# Changing an antibody Fv at its interface with an IDEAL domain

The target is an IDEAL domain-containing protein from Brevibacillus.

Target sequence: MKINRGSVLSKEYFLAYIKHIMLVFQLNVEEAKRKTEDQLFRGNMYAYGEETRDNFLKAFDELKLRFK

Starting Fv, numbered sequentially along each chain: VH: QVQLVESGGGVVRPGRSLRLSCAASGFTFSNHMMNWVRQAPGKGLEWVAYIFIGGIFIYYRDSVKGRFTISRDDSKNTLYLQMNSLRTEDTAVYYCARGSSQYDSDSGGLGSFDVWGLGTTVTVSS VL: DIVMTQSPLSLSVTPGEPASISCRSSQSFDLELWDSLVDWYLQKPGHSPQLLIYLASNRASGVPDRFSGSGSGTEYTLKISRVEAEDVGVYYCMQSGGLPNTFGQGTKLEIK

Modelled complex:
């Protein structure tokens, strides 16, 4: 796992991460969300704590509004 | 003040190696994707390599894949390019370039290089 | 690779006159959400490149409002409403909608 442990991952981190997944894999925002959930969270959205989960969801919501 | 300064260029023969460094200051280096872009003498710009935040995604242009290795050390605010098996067509000025802020969801995917270094010159000649 | 084709490759302009540079991509970007993933850069003589326009139409910080960008799909345009002596250099478009990122071949702008 490539995620730095010991700190909360920010909304800004996930904005960049999801956009990266969308671009590299040619996915829409919904597909990129699912791929991130599968690859990073492994089906447990609380794997890295509640604050990191909330930041991921906030980033997804923002991108959904901007990229449909 | 936001600044990128490359070093490590030089004159080498084909088949040799060089390691480029890019020292960053004036911003939170660890929050940015980073790139190398090169420019052959009298030619245009050519993207070389990309490294994501934390180094978890890395991409290269095909002509350098397997020979060049991009890396970063966030504790030293430094981007690297290890160039092995150098060829004459690798002769160029090498720039490091900061990817636009990840907090701006309107920024382009891998592009929008908003800060560029001064460049370091690599000359590969027999 | 997505090929970015600039036109013209060289431009000589009288100070105060407008200039227009076009950039055409070999394919439109397949992600509808990522339309307009084209940037413009200026490299002044003896300097590093600098970002002028991002996402086809947004001016980067500190860029004068005489610079504007437009376009979508496969066609993108950079306009300078009144060219000044400091605008001399080589202009590049770049696409960031597909790997590898690719630049146009450059347009050299000179003062007549």
């Amino acid at each position: 796992m490539k995620i730095n442990r010991g700190s909360v991952l920010s909304k800004e981190y996930f904005l960049a991460y999801i956009k990266h997944i969308m671009l590299v894999f040619q996915l829409n925002v919904e597909e990129a969300k699912r791929k991130t959930e599968d690859q990073l969270f492994r089906g447990n959205m609380y794997a890295y704590g509640e604050e990191t989960r909330d930041n991921f969801l906030k980033a997804f919501d923002e991108l959904k509004l901007r990229f449909k | 003040q936001v600044q990128l300064v490359e070093s490590g260029g030089g004159v080498v023969r084909p088949g040799r190696s060089l390691r480029l460094s890019c020292a960053a200051s004036g911003f939170t280096f660890s929050n940015h994707m980073m790139n190398w872009v090169r420019q052959a003498p009298g030619k245009g710009l050519e993207w070389v390599a990309y490294i994501f935040i934390g180094g978890i995604f890395i991409y290269y242009r095909d002509s350098v894949k397997g020979r060049f290795t991009i890396s970063r050390d966030d504790s030293k605010n430094t981007l690297y390019l290890q160039m092995n098996s150098l060829r004459t067509e690798d002769t160029a000025v090498y720039y490091c370039a900061r990817g636009s802020s990840q907090y701006d969801s309107d920024s382009g995917g891998l592009g929008s290089f908003d800060v560029w270094g001064l460049g370091t010159t690599v000359t590969v000649s027999s | 690779d997505i090929v970015m084709t600039q036109s013209p490759l060289s431009l000589s302009v009288t100070p105060g006159e407008p200039a227009s540079i076009s950039c055409r991509s070999s394919q439109s970007f397949d992600l509808e959400l990522w339309d307009s993933l084209v940037d413009w850069y200026l490299q002044k003589p003896g300097h590093s490149p600098q970002l002028l326009i991002y996402l086809a139409s947004n001016r980067a910080s500190g860029v004068p409002d005489r610079f504007s960008g437009s376009g979508s799909g496969t066609e993108y345009t950079l306009k300078i409403s009144r060219v000044e002596a400091e605008d001399v250099g080589v202009y590049y478009c770049m696409q960031s909608g597909g790997l590898p990122n690719t630049f146009g071949q450059g347009t050299k702008l000179e003062i007549k």

Every structure here, like every gain, loss or tie in binding, is computed rather than measured.

## CDR-L1 and CDR-H3

Problem 1. Is VL L33N/S96G tolerated without loss of predicted affinity?

Solution. Yes, predicted affinity is about unchanged, and the starting design remains the reference, the design on which each round builds. In CDR-L1, asparagine rests against target F67 as leucine did, so this contact seems not to need a hydrophobic side chain. VL position 96 only grazes target L23 either way. New contacts from VH S105 to target E62 and from VH L110 to target H20 bring no net advantage.

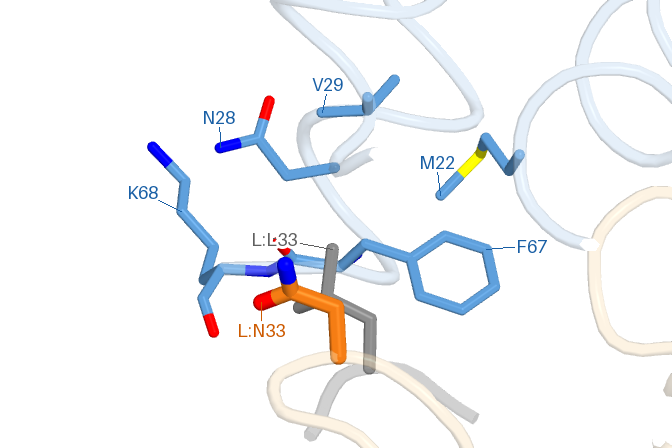
VL L33N near target M22, N28 and F67, with the old side chain gray, the new one orange and target residues blue. Only one of the repeated predictions is pictured each time, with dashes for its possible hydrogen bonds; the description keeps to bonds found in a majority of the models.

Problem 2. How would predicted binding shift if the binder took on VH Q102S?

Solution. It is expected to stay level, and the reference stands. The shorter serine in CDR-H3 still meets target E12, although VH F52 loses its contact with target Y13. A small polar residue appears sufficient here.

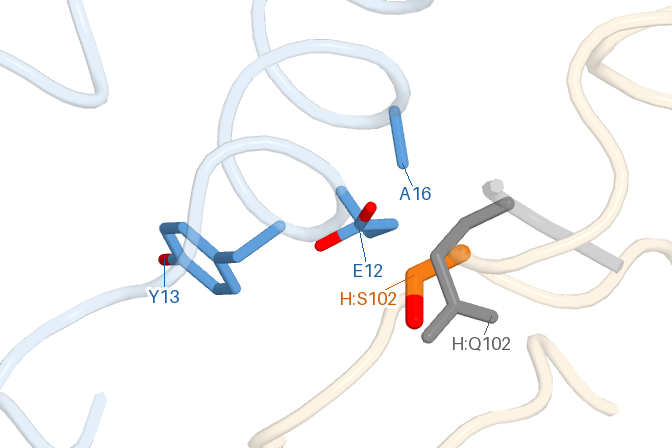
VH Q102S beside target E12, Y13 and A16.

Problem 3. Is VL L33G/W34E likely to strengthen binding in the model?

Solution. No, predicted binding is far weaker, and the pair is dropped. In the reference, VL L33 and W34 both lie against target F67, and W34 also covers target K19. Glycine and glutamate remove most of that nonpolar surface, a plausible cause. The variant cannot be placed reliably on the target, however, and neither change can be blamed alone.

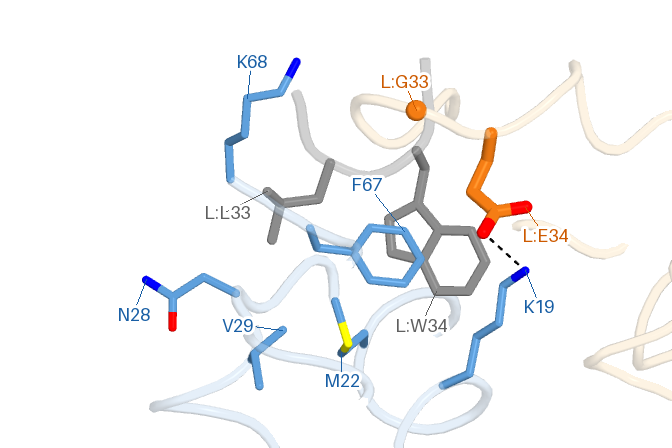
VL L33G/W34E with target K19, M22 and F67.

## Around target K19 and H20

Problem 4. Is it true that VH Y59F would leave predicted binding unaffected?

Solution. No, computed binding drops sharply, so tyrosine stays. VH Y59, in CDR-H2, sits against target H20 and V24 and hydrogen bonds to H20. Phenylalanine keeps the ring and lacks only the hydroxyl, yet no dependable complex emerges. We can infer that the hydroxyl's bond to the histidine matters.

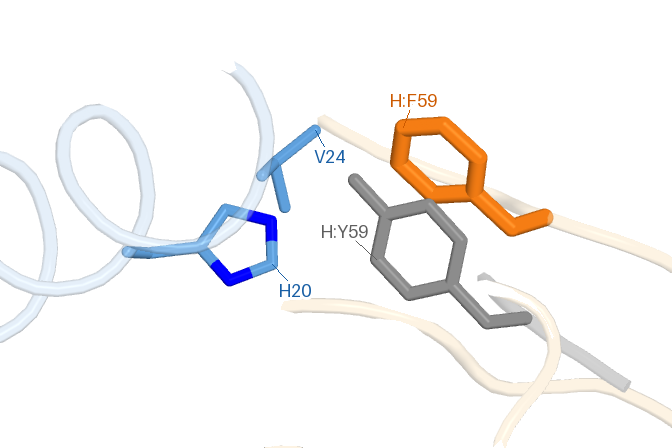
VH Y59F next to target H20 and V24.

Problem 5. Can the binder accept VH F57Y/D106Q without losing predicted affinity?

Solution. No, much of the predicted affinity is lost, and the reference holds. VH F57 nestles among target Y17, H20 and I21, while VH D106 forms a salt bridge with target R66. An added hydroxyl may fit poorly in the first site, and neutral glutamine cannot keep the charge pair in the second. With the new binding geometry uncertain, either could be responsible.

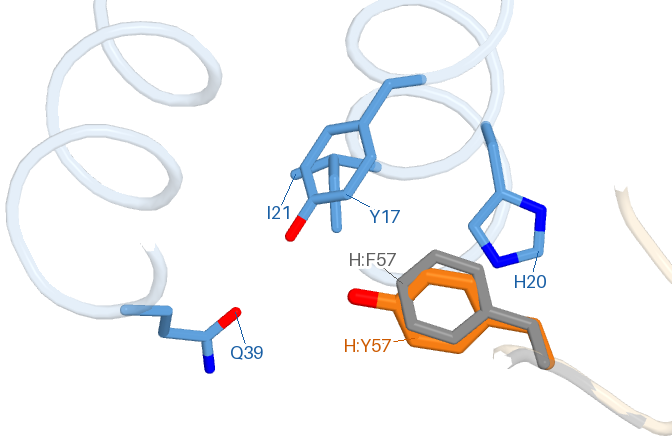
VH F57Y laid onto the reference pose, with target Y17, H20 and I21.

Problem 6. How would modelled binding respond to VH S107D?

Solution. It is predicted to strengthen, and this variant becomes the reference. VH S107, in CDR-H3, made a backbone hydrogen bond to target K19, whereas aspartate hardly reaches that lysine. Meanwhile VH Q102 gains a hydrogen bond to the backbone of target Y13. The direct contacts do not explain the gain, though the loop may settle more favorably as a whole.

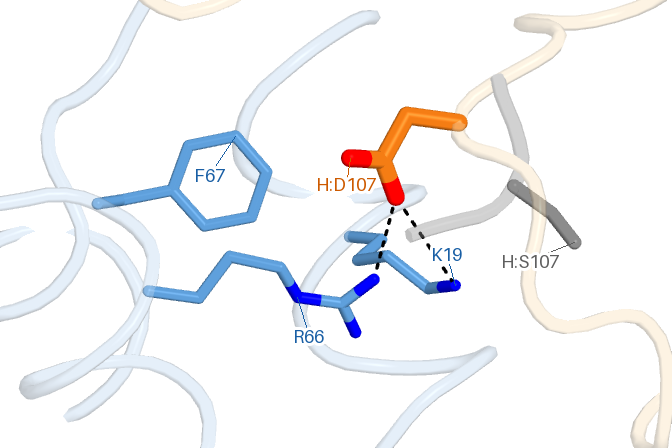
VH S107D near target K19, R66 and F67.

Problem 7. Should we expect VH F57Y/VL L99T to strengthen binding?

Solution. No, predicted binding weakens greatly, with no convincing bound arrangement, and both changes are discarded. VL L99, in CDR-L3, leans on target V24, and threonine offers less hydrocarbon for that job. VH F57Y has now fared badly with two different partners. This suggests that the site at target Y17, H20 and I21 disfavors the hydroxyl, although neither round isolates it.

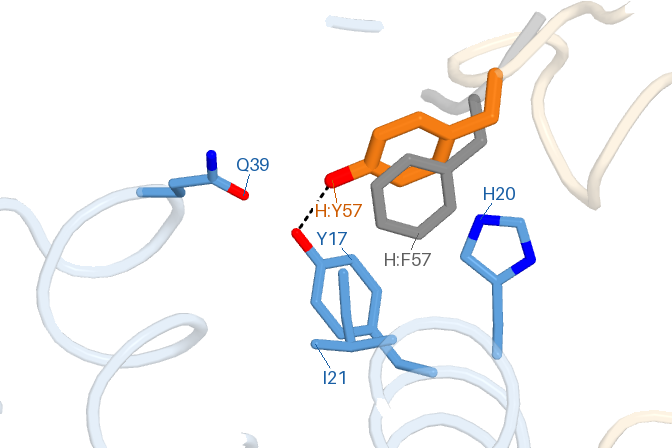
VH F57Y among target Y17, H20, I21 and Q39.

Problem 8. Is it true that VH Y50T makes no difference to predicted binding?

Solution. No, binding is predicted to fall steeply, and VH Y50 is kept. This CDR-H2 tyrosine both presses against target H20 and hydrogen bonds to it. Threonine also has a hydroxyl, but is probably too short to replace the ring against the histidine. The variant's own contacts are too uncertain to read.

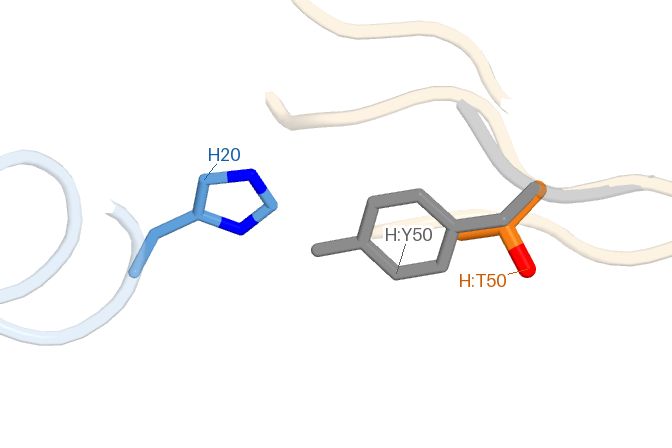
VH Y50T superimposed on the reference pose beside target H20.

Problem 9. Is VH I53P/S105Y tolerated with predicted affinity intact?

Solution. No, the predicted loss is large, and the reference is unchanged. VH I53 contacts target Y13, while VH S105 only brushes target R66. Proline could distort CDR-H2, and a bulky tyrosine could crowd CDR-H3 against the target. Without a trustworthy complex, both remain guesses.

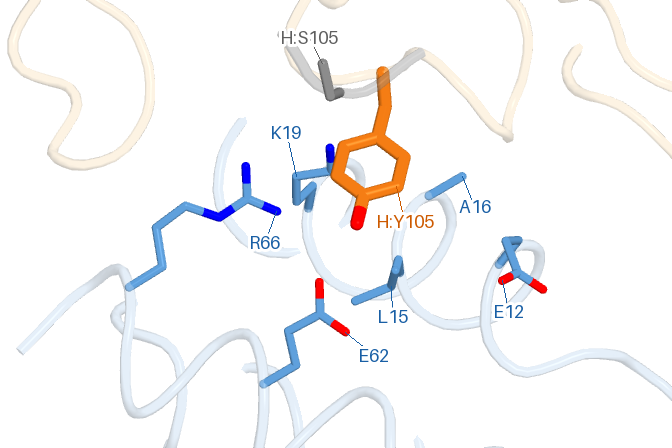
VH S105Y laid onto the reference pose, with target L15, A16, K19 and R66.

Problem 10. Which way would predicted binding move with VH F52L/VL L31I?

Solution. It is expected to weaken severely, so neither change is kept. VH F52 spans target Y13, A16, Y17 and H20 along one helix face, whereas VL L31 has no consistent contact in the reference. Loss of the broad aromatic ring is therefore the likelier cause, though the changes come together and the variant finds no clear placement.

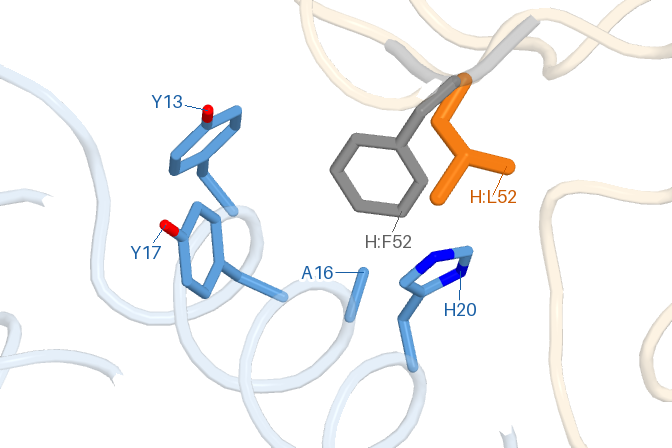
VH F52L overlaid on the reference pose, with target Y13, A16, Y17 and H20.

Problem 11. Is VH Y59N/VL G97D likely to improve computed binding?

Solution. No, computed binding is much poorer, the bound structure is unresolved, and the reference stays. Asparagine can form hydrogen bonds, but probably lacks tyrosine's reach to target H20 and its surface for target V24. VL G97D also puts a charge where glycine just skims target L23 and Q26. Alongside round 4, this is consistent with VH position 59 needing a hydroxyl held out on a ring.

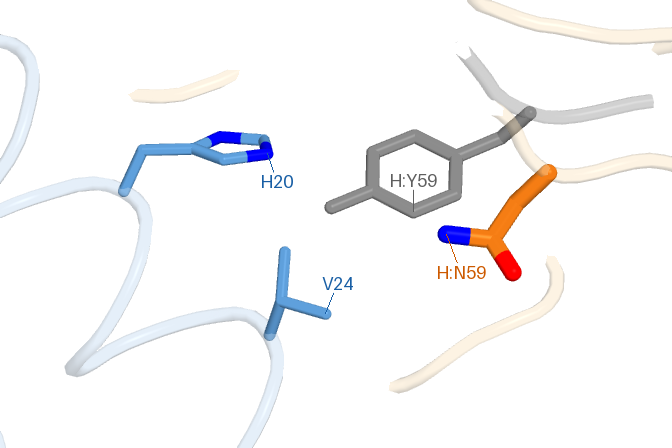
VH Y59N beside target H20 and V24.

## VL position 34 and the CDR3 loops

Problem 12. Is it true that VH D107E/VL W34R would leave predicted binding where it is?

Solution. No, predicted binding drops, and the pair is set aside. VL W34 lies over target K19 and L23, but arginine gives up both and only grazes target R66 and F67. A positive charge may be unwelcome so near a lysine and an arginine. VH E107 regains a backbone hydrogen bond to target K19, and VL E32 and L33 pick up target N28 and L23 respectively, without making up the difference.

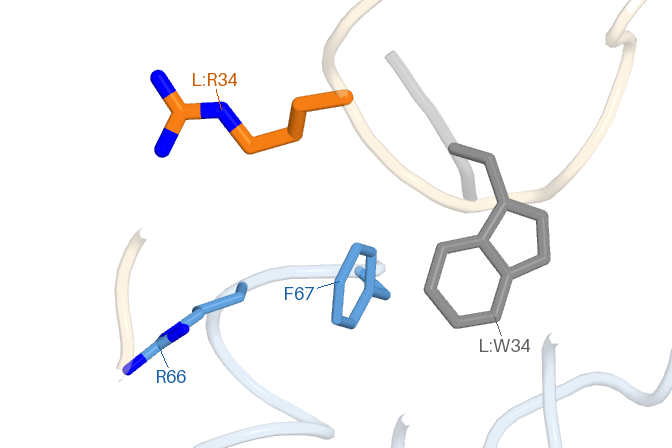
VL W34R near target R66 and F67, with the old binder laid onto the new pose.

Problem 13. Is VL W34V/L99W tolerated at no cost in modelled affinity?

Solution. No, modelled affinity declines, and the reference holds. Valine keeps the contact with target L23 but loses target K19, while tryptophan at VL 99 meets target V24 as leucine did. VL position 34 may need enough breadth to cover the lysine's hydrocarbon stem too, although the extra bulk at 99 could also contribute.

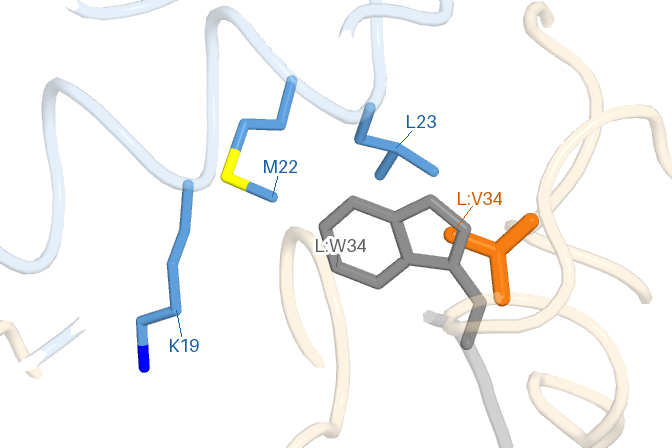
VL W34V with target K19, M22 and L23.

Problem 14. How would predicted binding shift if the binder took on VH D106Y/VL W34F?

Solution. It is expected to strengthen, and both changes enter the reference. Phenylalanine preserves tryptophan's contacts with target K19 and L23. VH D106 had no stable partner in the outgoing reference, whereas tyrosine reaches target A16, K19 and H20 and hydrogen bonds to H20. VH S105 gains a backbone hydrogen bond to target K19, and VH Y50 loses its hydrogen bond to target H20. Fuller coverage of the helix may explain the gain, but the credit belongs to the pair.

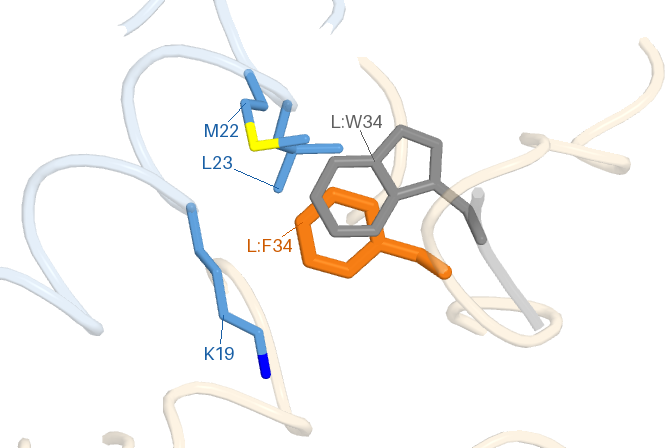
VL W34F beside target K19, M22 and L23.

## CDR-H2 and its partners along the target helix

Problem 15. Is VH F52V/VL L37W likely to strengthen predicted binding?

Solution. No, it is predicted to weaken drastically, leaving no credible complex, and neither change is adopted. Valine probably cannot span target A16, Y17 and H20 as VH F52 does, and tryptophan may overfill the place where VL L37 meets target L23. As in round 10, a smaller aliphatic residue at VH 52 accompanies a large loss, with a second change clouding the cause.

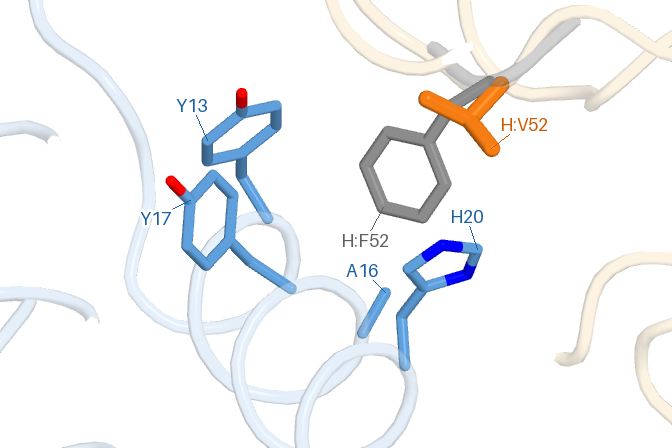
VH F52V placed onto the reference pose, with target Y13, A16, Y17 and H20.

Problem 16. Is it true that VH F57M/VL F34D would leave computed binding unaffected?

Solution. No, computed binding falls a long way, and the reference keeps both rings. VH F57 touches target M1, Y17, H20 and I21, and VL F34 covers target K19 and L23. Flexible methionine may be a poor substitute for a flat ring. Aspartate might seem a match for the lysine, but offers little to the leucine. The model settles on no reliable arrangement that could separate these effects.

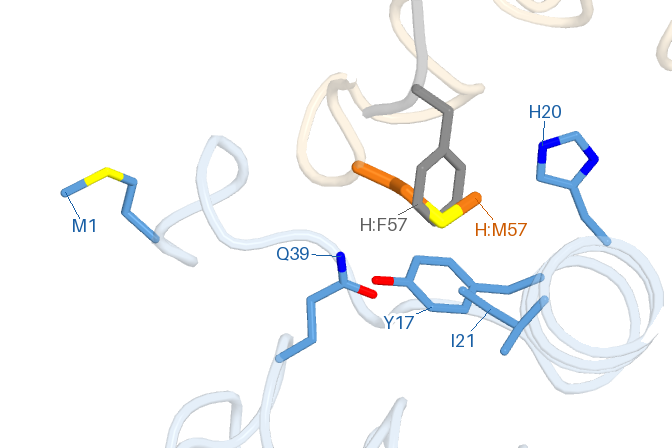
VH F57M among target M1, Y17, H20 and I21.

Problem 17. Is VH I56A/S105A tolerated without loss of predicted affinity?

Solution. Yes, and predicted affinity even improves, making this the reference. VH I56 lay against target M1 and Y17, while alanine only brushes target Y13 and Y17. VH A105 trades serine's backbone hydrogen bond to target K19 for contact with target A16. VH Y106 now makes a backbone hydrogen bond to that lysine and leaves target A16 and H20, and VH Q102 gains a hydrogen bond to target S10. The two alanines may let the loops seat better, though their shares are unknown.

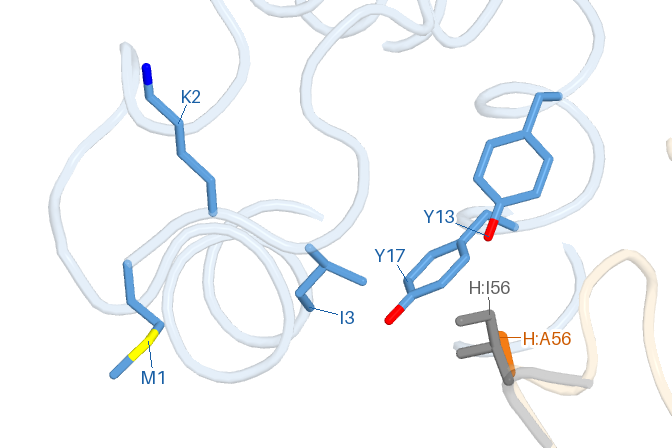
VH I56A near target M1, Y13 and Y17.

## The whole interface

The best design carries VH I56A/S105A/D106Y/S107D and VL W34F. It is predicted to bind far better than the start, and its interface is modelled with confidence.

Its sequence: VH: QVQLVESGGGVVRPGRSLRLSCAASGFTFSNHMMNWVRQAPGKGLEWVAYIFIGGAFIYYRDSVKGRFTISRDDSKNTLYLQMNSLRTEDTAVYYCARGSSQYDAYDGGLGSFDVWGLGTTVTVSS VL: DIVMTQSPLSLSVTPGEPASISCRSSQSFDLELFDSLVDWYLQKPGHSPQLLIYLASNRASGVPDRFSGSGSGTEYTLKISRVEAEDVGVYYCMQSGGLPNTFGQGTKLEIK

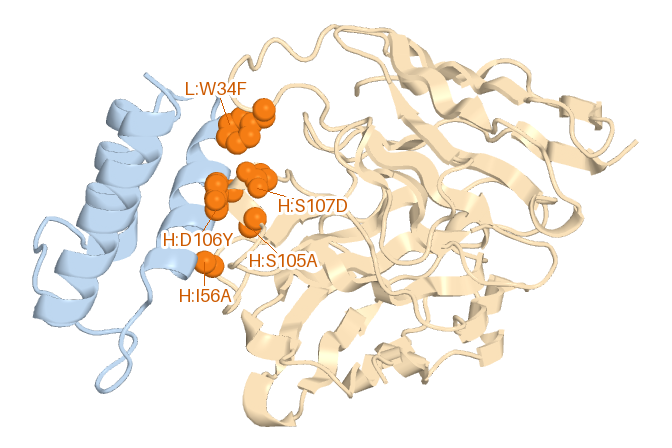
The final complex, with the target pale blue, the binder pale orange and side chains that differ from the start as orange spheres.

The predictions favor an aromatic CDR-H2 gathered around target H20. VH Y50 and Y59 have the firmest support, since each was changed alone. Y59 appears to need its hydroxyl, while Y50 may matter mainly for its ring, as its hydrogen bond is absent from the best design. Paired changes also favor keeping phenylalanine at VH 52 and 57, against target Y17 and H20, and isoleucine at VH 53, against target Y13.

On the VL side, the predictions favor an aromatic residue at 34 over target K19, M22 and L23, with leucines retained at 37 and 99 against target L23 and V24. In CDR-H3 they favor aspartate at 107 and, in the combinations tried, alanine at 105 against target A16 and tyrosine at 106 against target L15, K19 and R66. VH 56, VH 102 and VL 33 appear more forgiving.

The changes to avoid, by these predictions, are shrinking the CDR-H2 aromatics, removing the hydroxyl at VH 59 and, on less direct evidence, adding one at VH 57 or placing a small or charged side chain at VL 34.